# Mutating a nanobody against an NADH dehydrogenase

The target is an NADH dehydrogenase from Nitrososphaerota, possibly a single domain of it: MSTKREDILDVAYFIRDELGYDHAESVAGVDYPDSKEIEIVYHLSSYTDEQKESQILSLATRVPREDIPHPGKDRSRTPTLRDVFYSVEFHERECFEMFGVYFEGHPDNRRLLLPEDWADIPPFRKDFKIKGR

The starting nanobody, numbered sequentially along its chain: QVQLVESGGGLVQPGGSLRLSCAASGSSISDYYVGWYRQAPGEQRESVASMLTDGSTKYADSVKGRFTISRDNAKNTVALQMNSLKPEDTAVYYCHALYLTESDAKFYWGQGTQVTVSS

Folding the sequences together gives this model.
Amino acid sequence: MSTKREDILDVAYFIRDELGYDHAESVAGVDYPDSKEIEIVYHLSSYTDEQKESQILSLATRVPREDIPHPGKDRSRTPTLRDVFYSVEFHERECFEMFGVYFEGHPDNRRLLLPEDWADIPPFRKDFKIKGR
Amino acid sequence: QVQLVESGGGLVQPGGSLRLSCAASGSSISDYYVGWYRQAPGEQRESVASMLTDGSTKYADSVKGRFTISRDNAKNTVALQMNSLKPEDTAVYYCHALYLTESDAKFYWGQGTQVTVSS
Repeated sequence: MSTKREDILDVAYFIRDELGYDHAESVAGVDYPDSKEIEIVYHLSSYTDEQKESQILSLATRVPREDIPHPGKDRSRTPTLRDVFYSVEFHERECFEMFGVYFEGHPDNRRLLLPEDWADIPPFRKDFKIKGR
Repeated sequence: QVQLVESGGGLVQPGGSLRLSCAASGSSISDYYVGWYRQAPGEQRESVASMLTDGSTKYADSVKGRFTISRDNAKNTVALQMNSLKPEDTAVYYCHALYLTESDAKFYWGQGTQVTVSS
């Protein structure tokens, strides 16, 4: 299922608290250069409800894709779900590094905003590294 | 688009009762997950009661046996009957509605109504 990034935090809390999906198995980024969007997909499960043990709920949102990313300073941003699902902390960091999506409120984002030597690091997207284009 | 307006809050003595009401407009909420959250100053919001689309209910442990959620689809309203109120129940109470499909999630909540339990 998809929701707007302005709603994703409220939807995530509801899914955890009311529907019993209290764990995130993974977070995936999907790059859509043609439509200028990046999709963030959270794969949610339940540790506490045996009837949901094999059931995965996908919660997705889309953010604008910048051709030249400036993480933390551009429109490619969405609220962190780290306070809802503590297990996403590392996965959201990986999406930040690989796709340039900034997770607002994430505890480790500050370390990636270090001085000028960070600004010279290559883009976070695999297509930049693979082709040298 | 759904708009939610809460009412029925106020000041009540410990052990008293209040009935909160939430009027929805813009769309029918019959297919929505509905519920009540509360938030005291300086605290995170807490789910108090919810009702799934099949009518099954959930309650926070702190309110079980004292609070009852109900829905009237013909009037497009949600209610929270609150009995045996305690000072710890003092908070702003928010009605919420969530529409979930395989493709979409849409979350709505109102402006809240103050409940104060004090002697």

All structures and binding outcomes here are computational predictions, and none comes from an assay.

## L100->I + S103->T

What happens to affinity for the target when L100->I + S103->T is introduced into the binder? Predicted affinity falls. Both mutations add branching next to the backbone of the CDR3 loop, which can restrict its shape. Neither the starting design nor this mutant can be placed reliably on the target, however, so contacts offer no explanation. The starting design remains the baseline.

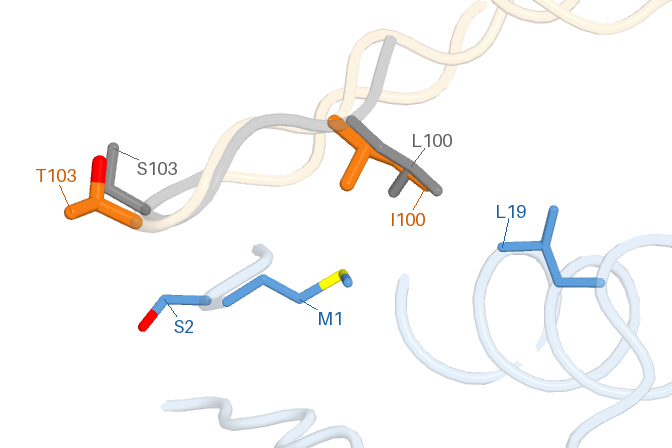
L100->I + S103->T near target M1, S2 and L19, with old side chains in gray, new ones in orange and target residues in blue. Each close-up shows one of several predicted models, with close polar atoms joined by dashes; the text counts only contacts that most of the models share.

## S50->F + S103->R

Is complex formation favoured or disfavoured by S50->F + S103->R? Disfavoured, according to the prediction. Small serines give way to an aromatic ring in CDR2 and a long, positive side chain in CDR3. There is still no dependable model of the complex to show why, and the mutant is set aside.

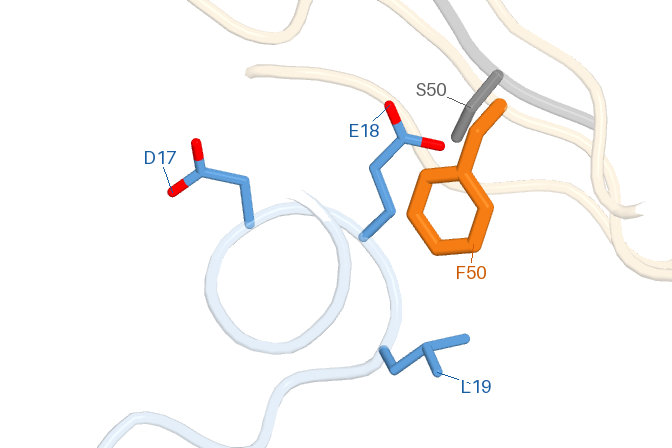
S50->F beside target D17, E18 and L19.

## L52->F + K106->R

Relative to the baseline, would L52->F + K106->R be expected to raise or lower binding? Raise it, most likely. A credible complex now emerges, in which the binder's F52, in CDR2, grazes target E18 and L19, while R106 in CDR3 finds no stable partner. A broader hydrophobic side chain may suit that patch, but so light a contact hardly explains the gain, and neither mutation is tested alone. This mutant becomes the baseline.

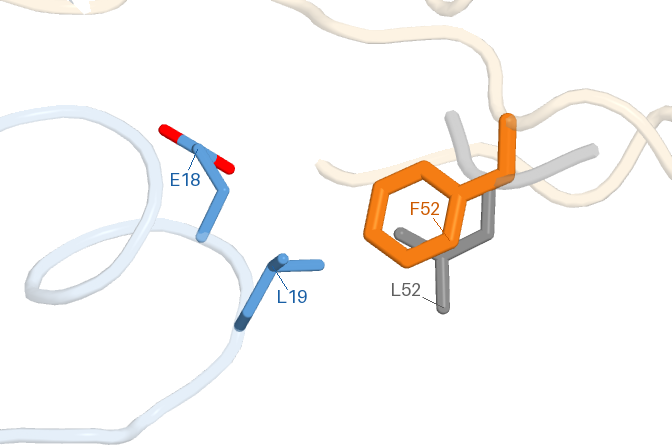
L52->F beside target E18 and L19.

## T101->N + S103->K + F107->L

What does T101->N + S103->K + F107->L, all in CDR3, do to affinity? Modelled affinity holds steady. Binder N101 brushes target M1 as threonine did. K103 keeps the backbone-to-backbone hydrogen bond with target S2, a bond that needs no particular side chain. L107 rests against target V11 as well as D10, where phenylalanine reached only D10. With the interface so little altered, the baseline stays.

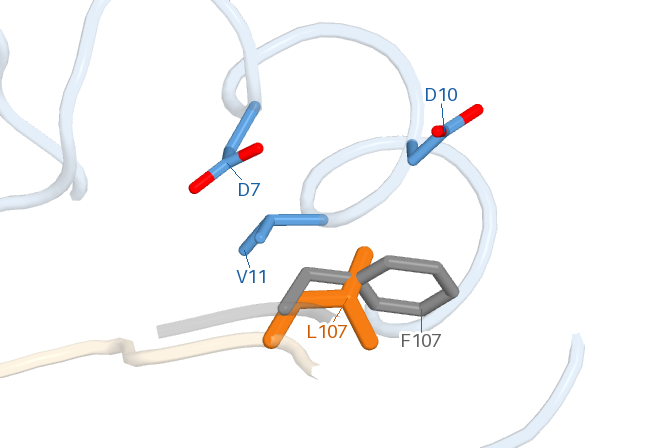
F107->L with target D7, D10 and V11.

## S103->K + A105->S

Does S103->K + A105->S favour or disfavour the complex? It is strongly disfavoured in the prediction, and the binder loses its defined position. In the baseline, binder S103 and A105 both pair with the backbone of target S2. A105 also lies against target M1 and V11 and hydrogen-bonds to T3 through its backbone. Since K103 was tolerated in the previous mutant, a polar hydroxyl at 105 may be unwelcome in this version of the loop, though the combination could be responsible. Neither mutation is kept.

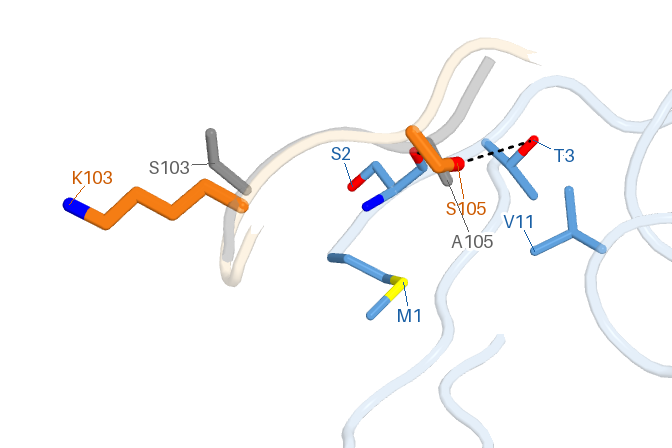
S103->K + A105->S with target M1, S2, T3 and V11.

## L98->P + L100->W + S103->D

Would L98->P + L100->W + S103->D be expected to raise or lower binding? Lower it sharply, most likely. The binder's L98 sat against target F14, L100 against M1, and S103 bonded to the backbone of S2, but the mutant has no trustworthy placement. Proline constrains the backbone, tryptophan demands room and aspartate adds charge, so any of them could unsettle CDR3. The baseline is unchanged.

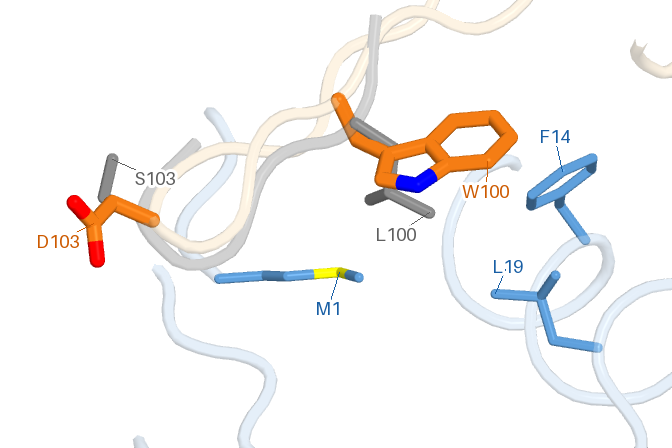
L100->W + S103->D with target M1, F14 and L19.

## S50->K + F52->Q

How does affinity respond to S50->K + F52->Q in CDR2? Predicted affinity drops steeply, and the complex becomes uncertain. Binder S50 made light contact with target E18, and F52 with E18 and L19. Lysine might seem a natural partner for glutamate, but it may be too long for this spot, while glutamine gives up hydrophobic surface beside L19. The mutant is discarded.

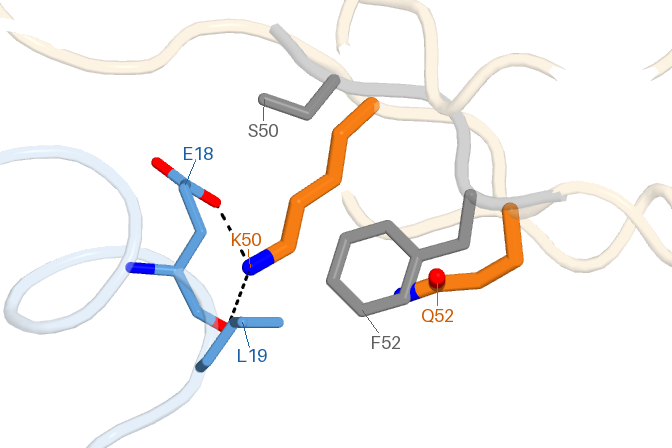
S50->K + F52->Q beside target E18 and L19.

## Y33->H + L98->A + F107->L

Is complex formation helped or hindered by Y33->H + L98->A + F107->L? Helped, in the model. Binder H33 in CDR1 and A98 in CDR3 still touch target F14 despite being smaller. L107 extends from target D10 to V11 and F14, and binder L100 now reaches F14 too. A salt bridge between binder R45 and target D10 is lost.

Trimming these side chains plausibly lets the binder close around the F14 ring. The earlier mutant carrying F107->L brought no gain, so the credit belongs to the set, which enters the baseline.

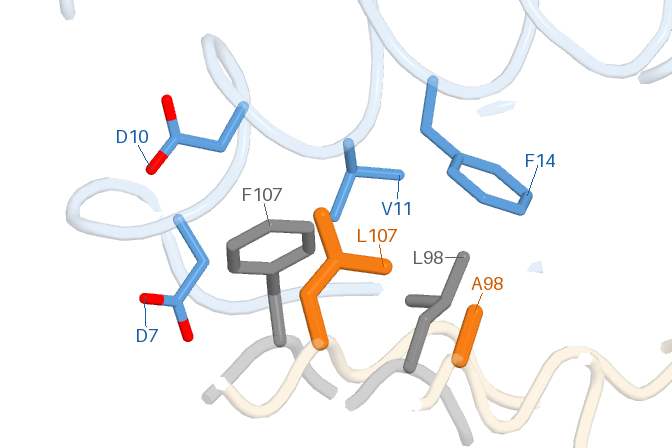
L98->A + F107->L with target D7, D10, V11 and F14.

## A98->K + A105->S

Should A98->K + A105->S raise or lower binding? It is predicted to lower it greatly, leaving no reliable arrangement of the two proteins. Lysine puts a long, charged chain where binder A98 met target F14, a likely mismatch. Serine again replaces the alanine lying against target M1 and V11. Their effects cannot be separated, and the baseline stands.

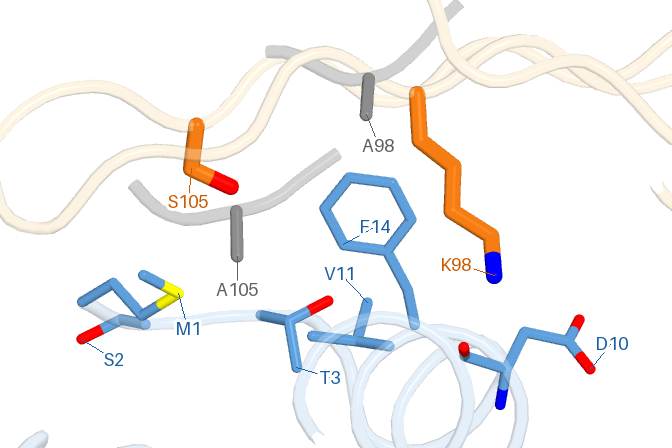
A98->K + A105->S with target M1, S2, T3, D10, V11 and F14.

## H33->Y + L107->F

What happens to affinity with H33->Y + L107->F? Computed affinity falls a long way. Binder H33 touched target F14, and L107 spanned D10, V11 and F14; with the larger rings restored, the model no longer settles on a complex.

The mutant differs from the previous baseline only in having A98 instead of L98, so that alanine is no benefit by itself there. The residues around target F14 seem to work as a matched set, and H33 and L107 stay.

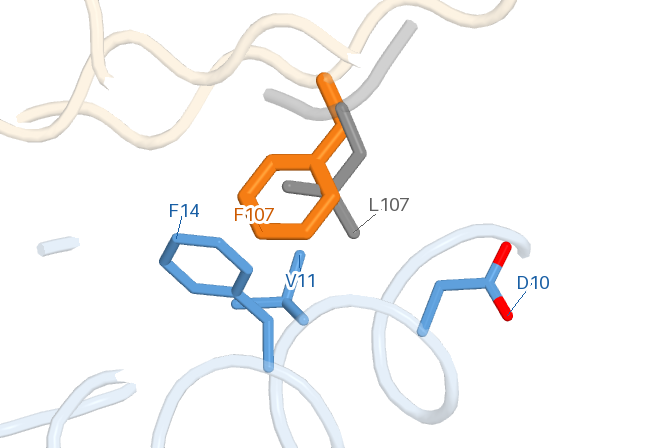
L107->F with target D10, V11 and F14.

## A98->Y + E102->F + A105->N

Is the complex favoured or disfavoured by A98->Y + E102->F + A105->N? Heavily disfavoured, by prediction, with no clear docking position left. Binder A98 lay against target F14 and A105 against M1 and V11, while E102 paired with the backbone of M1. Every replacement is larger, so crowding along CDR3 is a reasonable guess. None is carried forward.

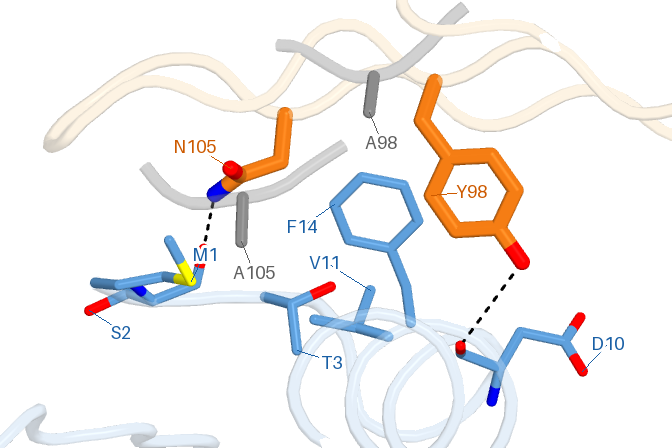
A98->Y + A105->N with target M1, S2, T3, D10, V11 and F14.

## E102->N + A105->S

Would E102->N + A105->S be expected to raise or lower binding? Raise it, most likely. Binder residue 102 trades its backbone bond with target M1 for one to S2. S105 loses alanine's contact with M1, but retains the contact with V11 and the backbone bonds to S2 and T3, and its hydroxyl adds a bond to the backbone of S2. Binder T101 now pairs with target S2 in place of S103, and binder R106 settles against target D7 in a salt bridge.

A105->S appeared in two much poorer mutants, so its value seems to depend on its companions. With N102, the loop may shift enough to give the hydroxyl a partner. Both mutations join the baseline.

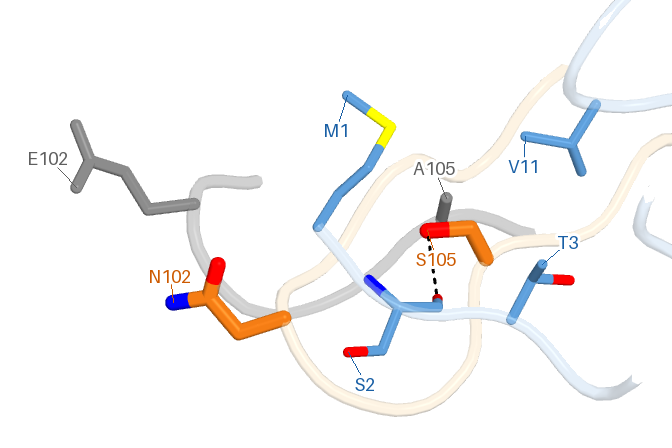
E102->N + A105->S with target M1, S2, T3 and V11.

## S50->D + L100->P

What becomes of affinity after S50->D + L100->P? Predicted affinity plunges, and the binder's placement is no longer credible. Binder S50 was hydrogen-bonded to target E18, which would probably repel an aspartate. Binder L100 bridged target M1 and F14, whereas proline has less reach and could bend CDR3. Either may suffice, and the baseline is retained.

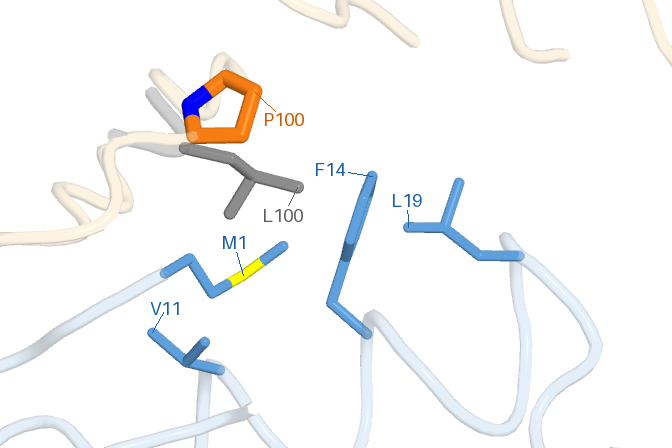
L100->P with target M1, V11, F14 and L19, the mutant laid onto the baseline's pose.

## N102->S + L107->F

Does N102->S + L107->F favour or disfavour complex formation? The model strongly disfavours it and finds no convincing fit. Binder N102 reached target S2 through its backbone, which serine could do in principle, while L107 covered target D10, V11 and F14. This is the second steep loss involving L107->F, hinting that the ring fits poorly in the remodelled interface, although neither mutant isolates it. The baseline keeps N102 and L107.

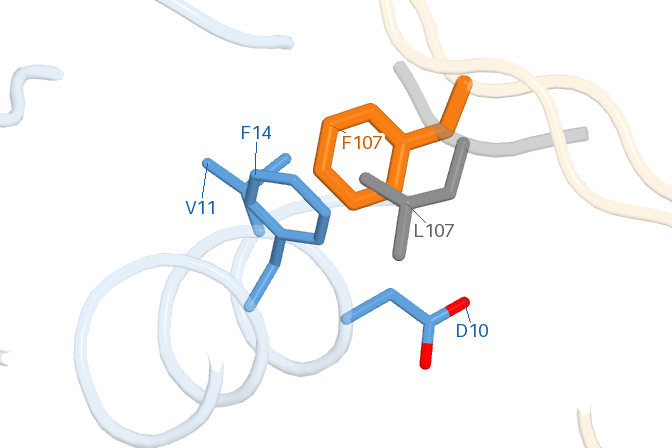
L107->F with target D10, V11 and F14.

## H96->M + T101->N

Relative to the baseline, is H96->M + T101->N likely to raise or lower binding? It is expected to raise it. In CDR3, M96 lies against target F14 as histidine did, and N101 preserves the backbone pairing with target S2. The partners are the same, so the contacts alone do not explain the gain. Flexible, nonpolar methionine may mould to the aromatic ring better, but its share is untested. This mutant is the new baseline.

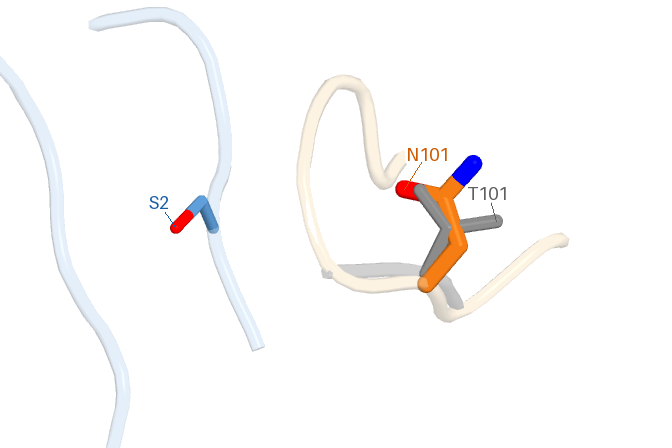
T101->N beside target S2.

## F52->L + N101->G + N102->D

What happens to affinity when F52->L + N101->G + N102->D is introduced? Predicted affinity stays about the same. Binder L52 keeps the contact with target L19 but gives up E18. G101 still pairs with the backbone of target S2, and D102 keeps a bond to S2 while adding a backbone pairing. These main-chain bonds appear to tolerate quite different side chains. The baseline is not replaced.

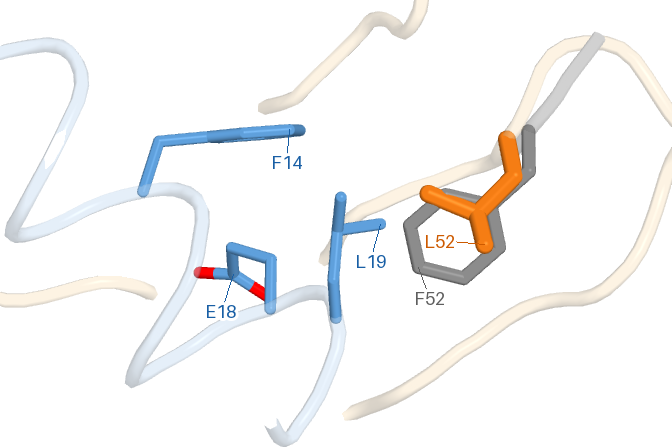
F52->L with target F14, E18 and L19.

## The resulting design and what the target favours

The best design overall carries Y33->H + L52->F + H96->M + L98->A + T101->N + E102->N + A105->S + K106->R + F107->L. It is predicted to bind far better than the starting nanobody, through a confidently modelled interface.

Its sequence is: QVQLVESGGGLVQPGGSLRLSCAASGSSISDYHVGWYRQAPGEQRESVASMFTDGSTKYADSVKGRFTISRDNAKNTVALQMNSLKPEDTAVYYCMAAYLNNSDSRLYWGQGTQVTVSS

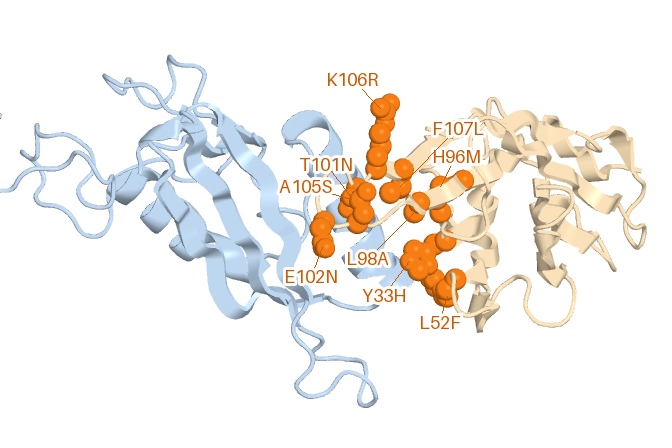
The whole final complex, with the target in pale blue, the binder in pale orange and side chains that differ from the start as orange spheres.

The predictions favour surrounding target F14, on a helix, with modestly sized, mostly nonpolar side chains: binder H33, M96, A98, L100 and L107. L100 also reaches target M1, and L107 covers D10 and V11. These positions seem best chosen together.

At the target's N-terminal S2 and T3, the predictions favour backbone hydrogen bonds from CDR3. Binder positions 101 and 102 accept some variety, while 105 appears to need a small residue, with serine working in the company of N102. Next door, the positive R106 pairs with target D7.

Target E18 takes hydrogen bonds from the hydroxyls of binder S50 and framework residues Y37 and S47. Binder K58 bonds to the backbone of target D17, and position 52 suits a hydrophobic residue, phenylalanine or leucine, against target L19.

The predictions argue against proline at binder 98 or 100, a charged or aromatic residue at 98, a bulky or charged one at 50, glutamine at 52, and phenylalanine at 107 once its neighbours have been trimmed. Each of these was tried alongside other mutations, so they are cautions rather than firm rules.